# Swaps in a minibinder against a YdhG-like domain-containing protein

The target is a YdhG-like domain-containing protein from Bacillota.

Target sequence: MEGNKQVFRSIDEYILQFSPAVQEKLNGLRKLIKESAPDAEEKISWQMPTFVFHGNLVHFAAHKKHIGFYPGASGIDAFKDKLSQYKGSKGAVQFPLDEPLPDELIKEIVRFRVAENKTEAEKKLKKKK

Starting binder sequence: QKLSRKELEQQYDIAKDVLEDLEEDPDEYAKNPINKNMARALRDEIRKLERLLAEDEEEEEQQ

Here is the predicted structure of the unmutated complex.
């Protein structure tokens, strides 16, 4: 009932709970996202790493054998052909821990989501003018 | 600021996708306290989002 509830305050704290090999891969993914979305803020949502840029941008989490990457349905759909080699769902894709991350593809997806969120923010500014 | 219907639907879809990913390995899910805590947070968020989406739909019908 009352379990050991772990509350992470930062992506750093989240990552520290894993083995060094998993930490390296998670920090690699984090770096790719930061490079592609330099104005995004880091936070923890739903007990997992989240990036925010005019709203939620992308999430990720480590699982037993893979990293779950969660750019949302629009990000998955826009890159479905390049993502076909990976297991996934409507807004999620799995990157196996025993394989290199697809660095350039991840950057493409994040940049797409940045542009999408920026467009929505510009629409809100137009309404105020 | 109140989230738009589009934003609510996006968060709802992502939360369900993450929960589905967590539940893919039921042995790992059942034995890993990190996964249990994350699943609990996601279920709570999904319930909240379902209420907000239902509330938004009621407002549309009254308009």
């Amino acid at each position: 009932m009352e379990g050991n509830k772990q509350v992470f305050r930062s992506i750093d704290e989240y990552i520290l709970q894993f083995s060094p090999a998993v930490q390296e891969k998670l920090n690699g993914l984090r770096k790719l996202i930061k490079e592609s979305a330099p104005d995004a803020e880091e936070k923890i949502s739903w007990q997992m790493p989240t990036f925010v840029f005019h709203g939620n941008l992308v999430h990720f989490a480590a699982h037993k054998k893979h990293i779950g990457f969660y750019p949302g349905a629009s990000g998955i759909d826009a890159f479905k052909d390049k993502l076909s080699q990976y297991k996934g769902s409507k807004g999620a894709v799995q990157f196996p821990l025993d394989e290199p991350l697809p660095d350039e593809l991840i950057k493409e997806i994040v940049r797409f989501r940045v542009a999408e969120n920026k467009t929505e923010a510009e629409k809100k500014l137009k309404k105020k003018k | 600021q109140k989230l738009s219907r589009k934003e609510l639907e996006q968060q709802y879809d992502i939360a369900k996708d993450v929960l589905e990913d967590l539940e893919e390995d039921p042995d790992e899910y059942a034995k890993n306290p990190i996964n249990k805590n994350m699943a609990r947070a996601l279920r709570d968020e999904i319930r909240k989002l379902e209420r907000l989406l239902a509330e938004d739909e009621e407002e549309e019908e009254q308009q």

All structures here are computed, and the effects on binding are estimates that no experiment has tested.

## Trial 1: D13->E/I14->D/M38->Q

In this model, D13->E/I14->D/M38->Q appears to leave the binder better at binding the target. Binder Q38 lies against target Q47 and M48 as methionine did, and its amide adds a hydrogen bond to the Q47 backbone. Binder E13 keeps the salt bridge to target K90, while D14 only grazes target W46 and G72, where isoleucine packed.

Elsewhere, binder V18 and I34 gain packing with target W46 and F18 respectively, and binder N35 bonds to the backbone of target A62. The new backbone bonds may explain the gain, though no swap is isolated. All three carry forward in the incumbent, the best design so far.

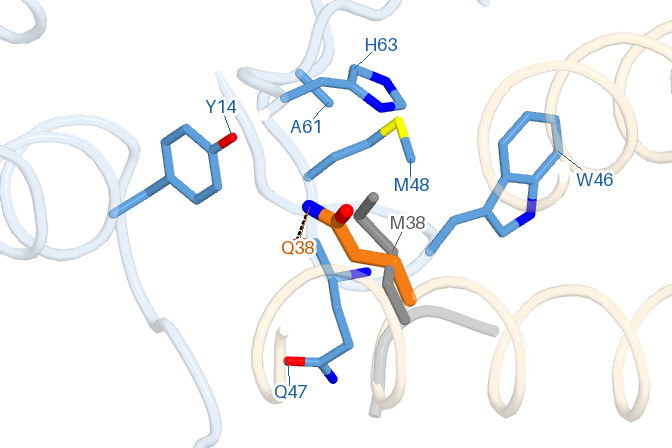
Binder M38->Q, with the old side chain gray, the new one orange, and target residues including W46, Q47 and M48 blue. The close-ups each come from a single predicted structure, whose polar contacts are dashed; only those that persist from model to model count as bonds in the text.

## Trial 2: E20->Q/N35->Y/Q38->M

After E20->Q/N35->Y/Q38->M, the predicted affinity for the target is lower. Binder M38 packs against target Q47 and M48 but gives up the backbone hydrogen bond. Binder Y35 keeps the bond to target A62 and adds packing there and on H63, while binder position 20 stays peripheral. Either the lost bond or the bulkier ring could be responsible. The incumbent stays.

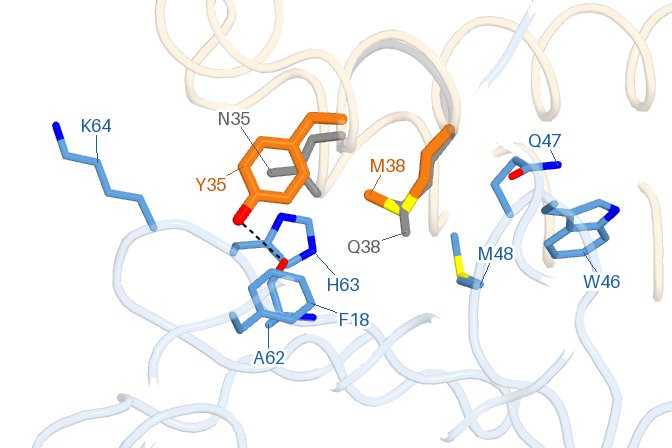
Binder Q38->M and N35->Y beside target Q47, M48, A62 and H63.

## Trial 3: D14->Y/E20->T/D21->K

Per the model, D14->Y/E20->T/D21->K probably lowers affinity sharply. Binder D21 hydrogen-bonds to target H63, H66, Y70 and Q94, whereas lysine leaves that cluster for target S89. Binder Y14 makes new contacts with target W46, H59, Y70 and G72, T20 makes no lasting ones, and the salt bridges to target E120 and K90 disappear. A long cation likely cannot replace the compact carboxylate at 21, though the added ring may also shift the helix. The swaps are dropped.

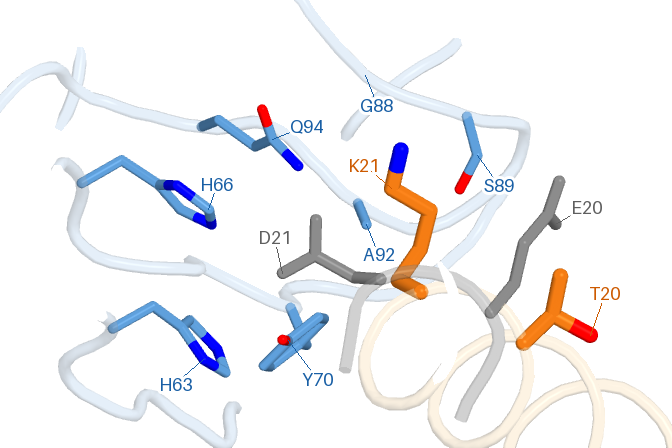
Binder D21->K and E20->T with target H63, H66, Y70, S89 and Q94.

## Trial 4: N35->M/Q38->M

Applied to the incumbent, N35->M/Q38->M is predicted to be roughly binding-neutral. The hydrogen bonds to the target backbone at A62 and Q47 go, as does binder I34's packing on target F18. In exchange, binder M35 rests on target H63, and M38 spreads across target Y14, Q47, M48 and A61. Nonpolar packing seems able to offset the lost bonds. The incumbent keeps both amides.

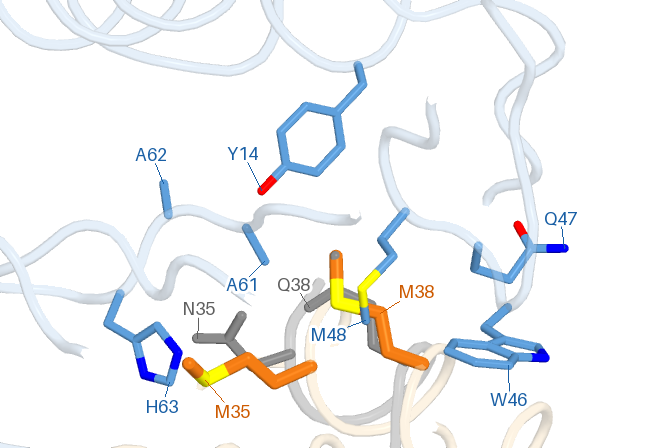
Binder Q38->M and N35->M among target Y14, Q47, M48, A61 and H63.

## Trial 5: E28->K/L42->K/E45->S

Incorporating E28->K/L42->K/E45->S is expected to reduce affinity greatly. In the incumbent, E28 pairs with target K64, and L42 and E45 lie against target W46. The variant cannot be placed reliably, so its contacts are unknown. Repulsion from target K64 and poorer cover for the tryptophan are plausible causes. None of the swaps is kept.

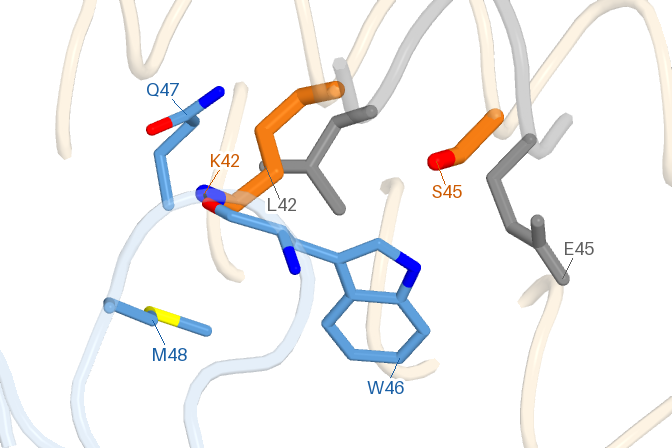
Binder L42->K and E45->S with target W46, Q47 and M48.

## Trial 6: A41->M/E45->Q

The binder bearing A41->M/E45->Q falls far short of the incumbent in predicted binding. Binder Q45 still touches target W46, but M41 lies on target Q47 instead of the ring that alanine met. Binder I34 also loses target F18, and N35 its bond to target A62. This suggests that bulk at 41 displaces the third helix. The incumbent is unchanged.

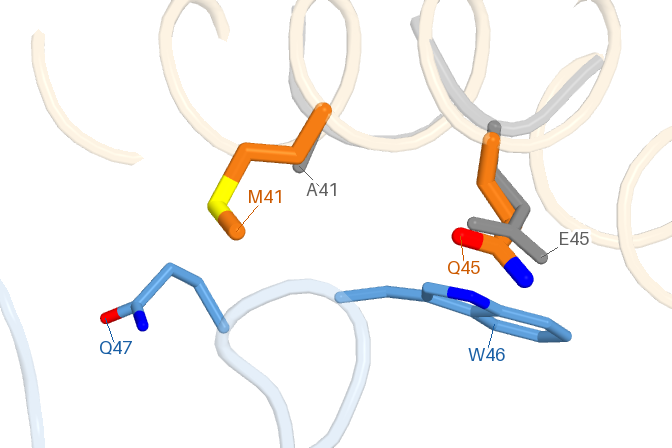
Binder A41->M and E45->Q beside target W46 and Q47.

## Trial 7: I34->M/Q38->E

In this model, I34->M/Q38->E appears to leave the binder much worse at binding the target. Binder M34 retains target F8 and Q17 but loses F18. Binder E38 keeps only its packing on target M48, perhaps because a carboxylate cannot donate a hydrogen bond as glutamine can. On the first helix, binder D17 loses its bond to target G91, and D21 its bonds to target H63 and H66. Both swaps are discarded.

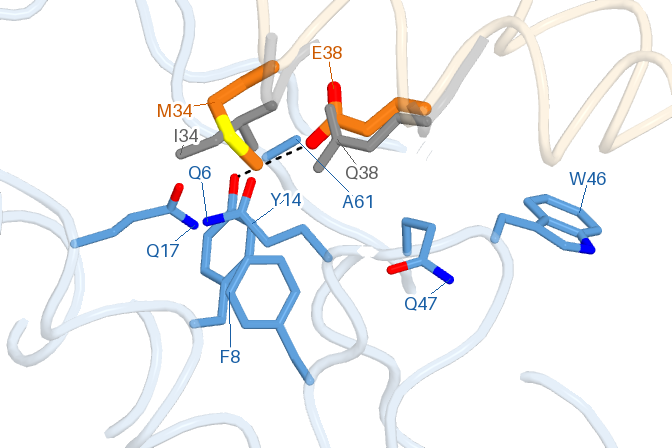
Binder Q38->E and I34->M with target F8, Y14, Q17 and Q47.

## Trial 8: D21->E/L22->G

After D21->E/L22->G, the computed affinity is far lower. Binder E21 keeps all of aspartate's hydrogen-bond partners, but G22 gives up most of leucine's contact with target H63, and binder N35 loses its bond to target A62. These changes seem small for such a drop. Glycine may loosen the helix, or the longer acid may strain the fit. The incumbent stands.

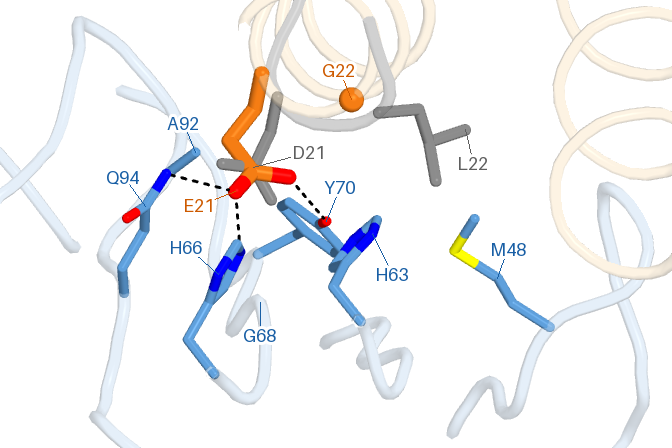
Binder D21->E and L22->G near target H63, H66, Y70 and Q94.

## Trial 9: Q11->N/E20->G/E24->Y

Per the model, Q11->N/E20->G/E24->Y probably leaves affinity about where it was. Binder Y24 leans on target Q94, replacing glutamate's hydrogen bond there and its salt bridge to target K87. Binder positions 11 and 20 have little contact before or after. The bridge from binder E13 to target K90 also goes, so neither ion pair looks essential. Nothing carries forward.

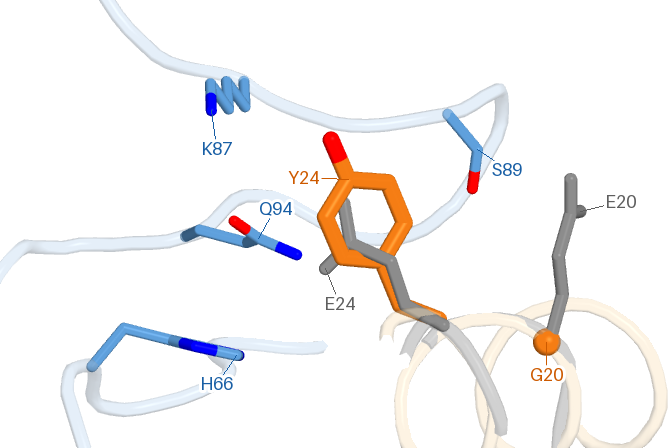
Binder E24->Y and E20->G with target K87, S89 and Q94.

## Trial 10: E24->L/L42->A

Applied to the incumbent, E24->L/L42->A disfavors binding in the model. Binder L24 loses touch with target K87 and Q94, and A42 scarcely reaches target W46, although binder D14 now packs there. Since trial 9 tolerates losing the acid at 24, the shortened side chain at 42 is the likelier cause, though it is not tested alone. The incumbent remains.

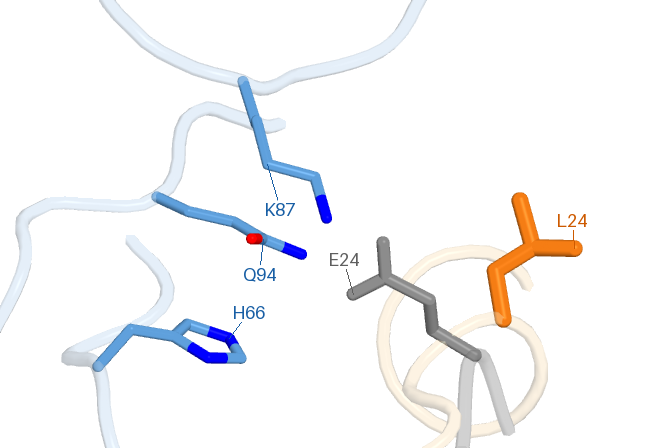
Binder E24->L beside target H66, K87 and Q94.

## Trial 11: Q10->L/E45->K

Incorporating Q10->L/E45->K is not expected to alter affinity appreciably. Binder L10 loses glutamine's faint contact with target A73, and hydrogen bonds to target G91 and H66 lapse elsewhere. Binder K45 lies against target W46 as glutamate did, suggesting that the side chain's methylene groups matter more here than its charge. Neither swap is adopted.

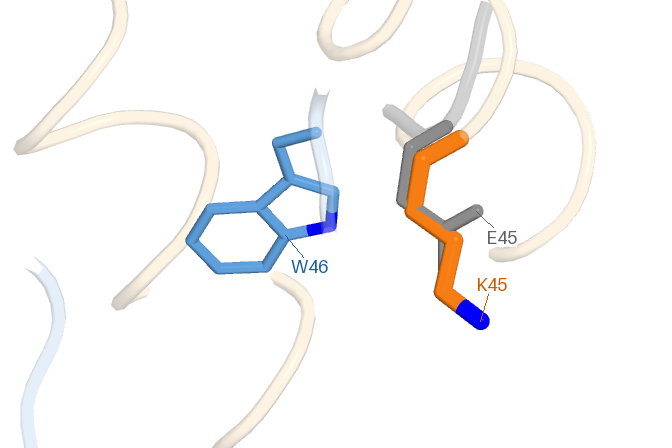
Binder E45->K next to target W46.

## Trial 12: A15->V/R40->F/A41->L

The binder bearing A15->V/R40->F/A41->L underperforms the incumbent in the model. Binder V15 still meets target W46, and position 40 stays off the interface. Like methionine in trial 6, binder L41 trades target W46 for Q47. Binder I34 comes away from target Q17 and F18, and N35 from target A62. Crowding at 41 again seems likely, despite a new bond from binder Q38 to the target W46 backbone. The swaps are set aside.

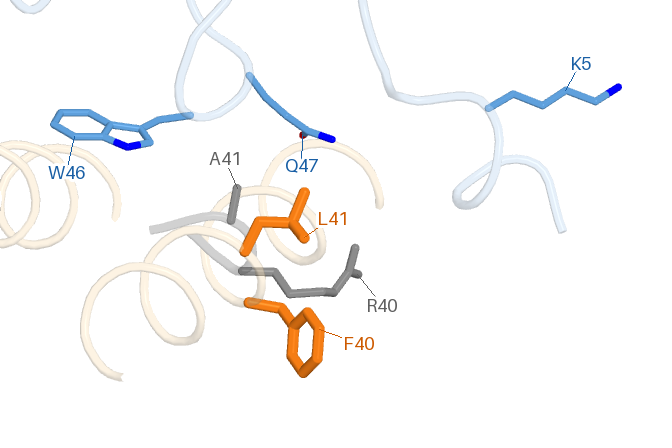
Binder A41->L and R40->F with target K5, W46 and Q47.

## Trial 13: E24->R/E28->Q

In this model, E24->R/E28->Q appears to make the binder better at binding the target. Binder R24 exchanges glutamate's links to target K87 and Q94 for a hydrogen bond to the target G88 backbone. Binder Q28 still rests on target K64, without the salt bridge. Bonds from binder D17 to target G91 and from binder D21 to target H63 and H66 also vanish.

Arginine's reach and donor groups may suit the backbone of this loop, but with so much lost, the contacts do not readily explain the gain. Both swaps enter the new incumbent.

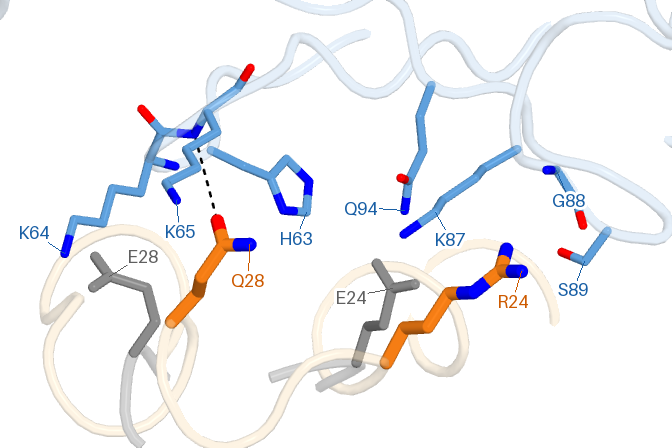
Binder E24->R and E28->Q with target K64, K87, G88 and Q94.

## Trial 14: Q11->E/A30->P/E61->A

After Q11->E/A30->P/E61->A, the modeled affinity is lower. Binder position 11 only brushes target W46 and N56 either way, positions 30 and 61 make no lasting contact, and binder Q28 gains packing on target H63. The contacts offer no clear cause, though proline may disturb the second helix. The incumbent holds.

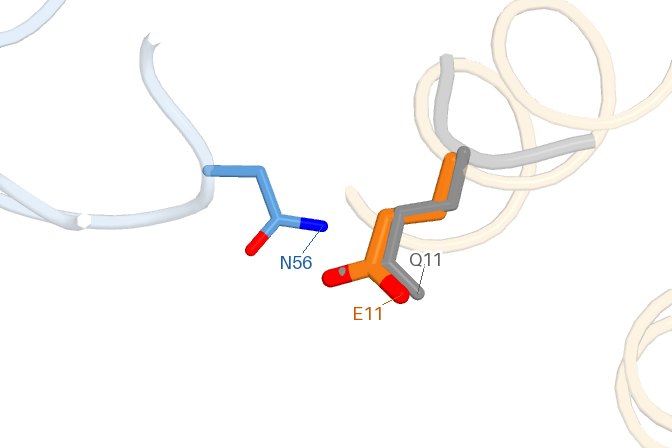
Binder Q11->E near target N56.

## Trial 15: S4->T/D25->N/A30->P

Per the model, S4->T/D25->N/A30->P probably lowers affinity for the target. None of the original residues has a steady contact, whereas binder N25 hydrogen-bonds to target H66 and T4 grazes target K124. Binder P30 is shared with trial 14, which hints at a cost to helix shape without isolating it. No swap is retained.

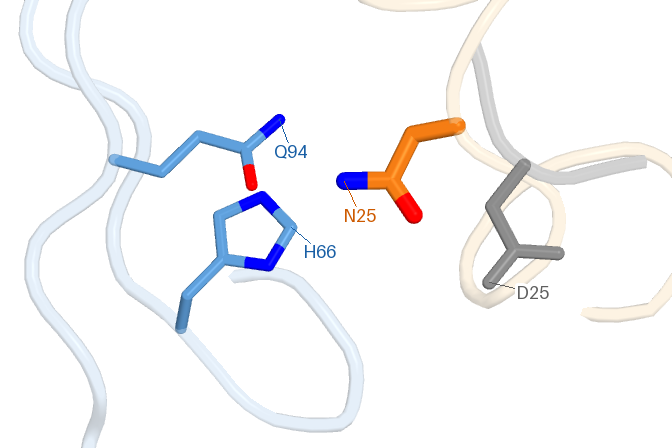
Binder D25->N beside target H66 and Q94.

## Trial 16: E7->S/D17->S/L22->F

Applied to the incumbent, E7->S/D17->S/L22->F is predicted to disfavor binding. Binder S7 loses the salt bridge to target K124. Binder S17 bonds to the target G91 backbone but no longer packs on K90, and binder F22 fills out leucine's light contacts with target M48 and H63. Removing acids beside target lysines may outweigh these gains. The incumbent stays.

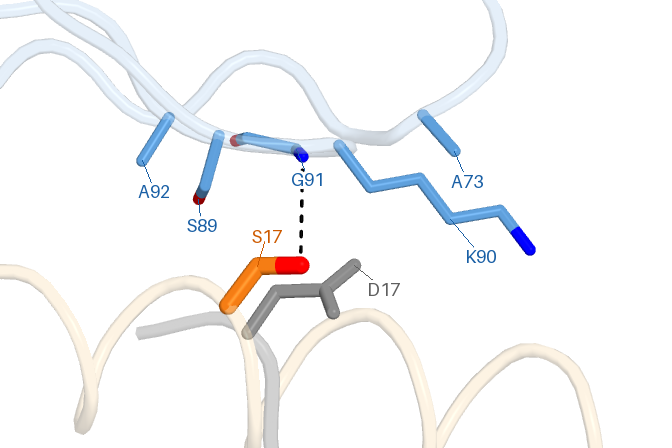
Binder D17->S with target S89, K90 and G91.

## Trial 17: A15->G/Q38->V

Incorporating A15->G/Q38->V is expected to reduce affinity steeply. Binder G15 lacks the methyl group that sat on target W46. Binder V38 still touches target Q47, but loses the backbone bond and the packing on target M48. Both swaps thin the cover over one target loop, and both residues are poorer helix formers, which may add to the cost. Neither is kept.

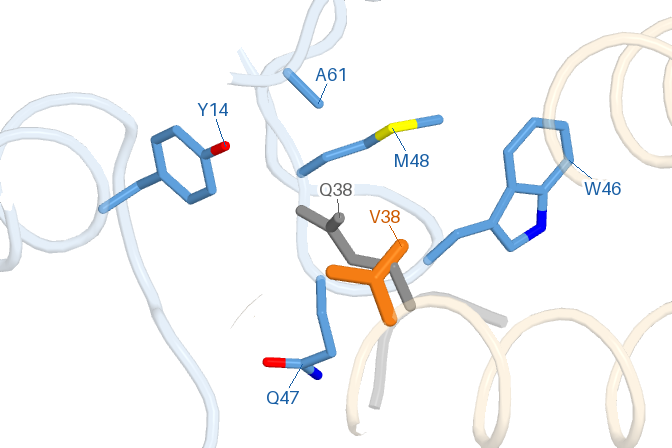
Binder Q38->V among target Y14, W46, Q47 and M48.

## Trial 18: Q11->E/E13->D/Q38->R

The binder bearing Q11->E/E13->D/Q38->R trails the incumbent by a wide margin in predicted binding. Binder R38 only skims target Q47, M48 and A61 through H63, without glutamine's hydrogen bond, and binder I34 and N35 lose target F18 and A62. Binder D13 drops the bridge to target K90, while E11 remains marginal. Aspartate makes that bridge in the starting design, so a poor fit for the large, charged arginine seems the likelier cause. The swaps are dropped.

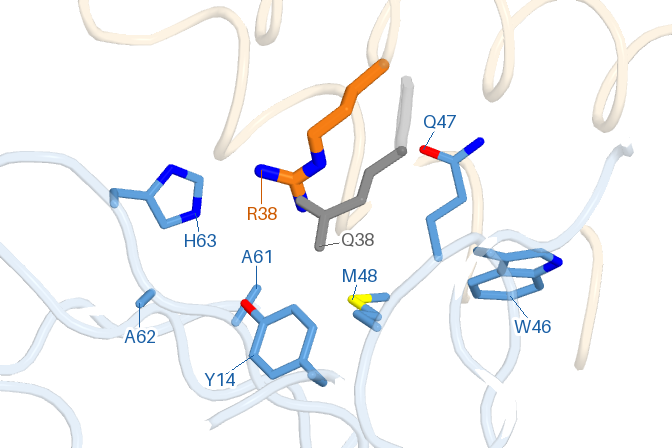
Binder Q38->R with target Q47, M48, A61, A62 and H63.

## Final design: D13->E/I14->D/E24->R/E28->Q/M38->Q

The best design overall is the incumbent from trial 13, which includes the swaps of trial 1. It is predicted to bind far better than the start, and its interface is modeled with confidence.

Final binder sequence: QKLSRKELEQQYEDAKDVLEDLERDPDQYAKNPINKNQARALRDEIRKLERLLAEDEEEEEQQ

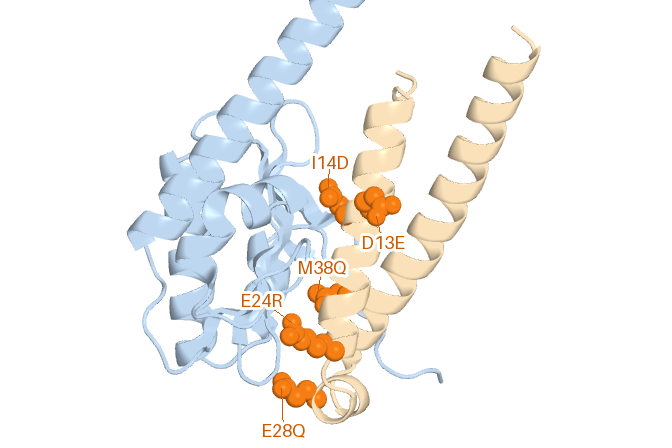
The final complex, with the target pale blue, the binder pale orange and side chains that differ from the start as orange spheres.

## What the predictions favor against this target

Every trial combines swaps, so preferences at single positions are inferences. The predictions favor close packing around target W46, supplied by binder A15, V18, A41, L42 and E45. Alanine suits 15 and 41, and leucine suits 42, while 45 accepts a long side chain of either charge.

At binder 38, they favor glutamine, which packs on target Q47 and M48 and bonds to the backbone. Nearby, binder N35 bonds to target A62, and I34 covers target Q17 and F18. Methionines at both 35 and 38 do about as well as the amides.

On the first helix, the favored design places D21 against target Y70 and Q94 and keeps L22 beside it. Binder E7, E13 and D17 face target lysines, and K6 pairs with target E120. Salt bridges are not all needed, since binder R24 with Q28 is preferred to the glutamates that formed them.

The predictions weigh against designs with bulk at binder 41, alanine or lysine at 42, a charge or valine at 38, lysine at 21, glycine at 15 or 22, or proline at 30.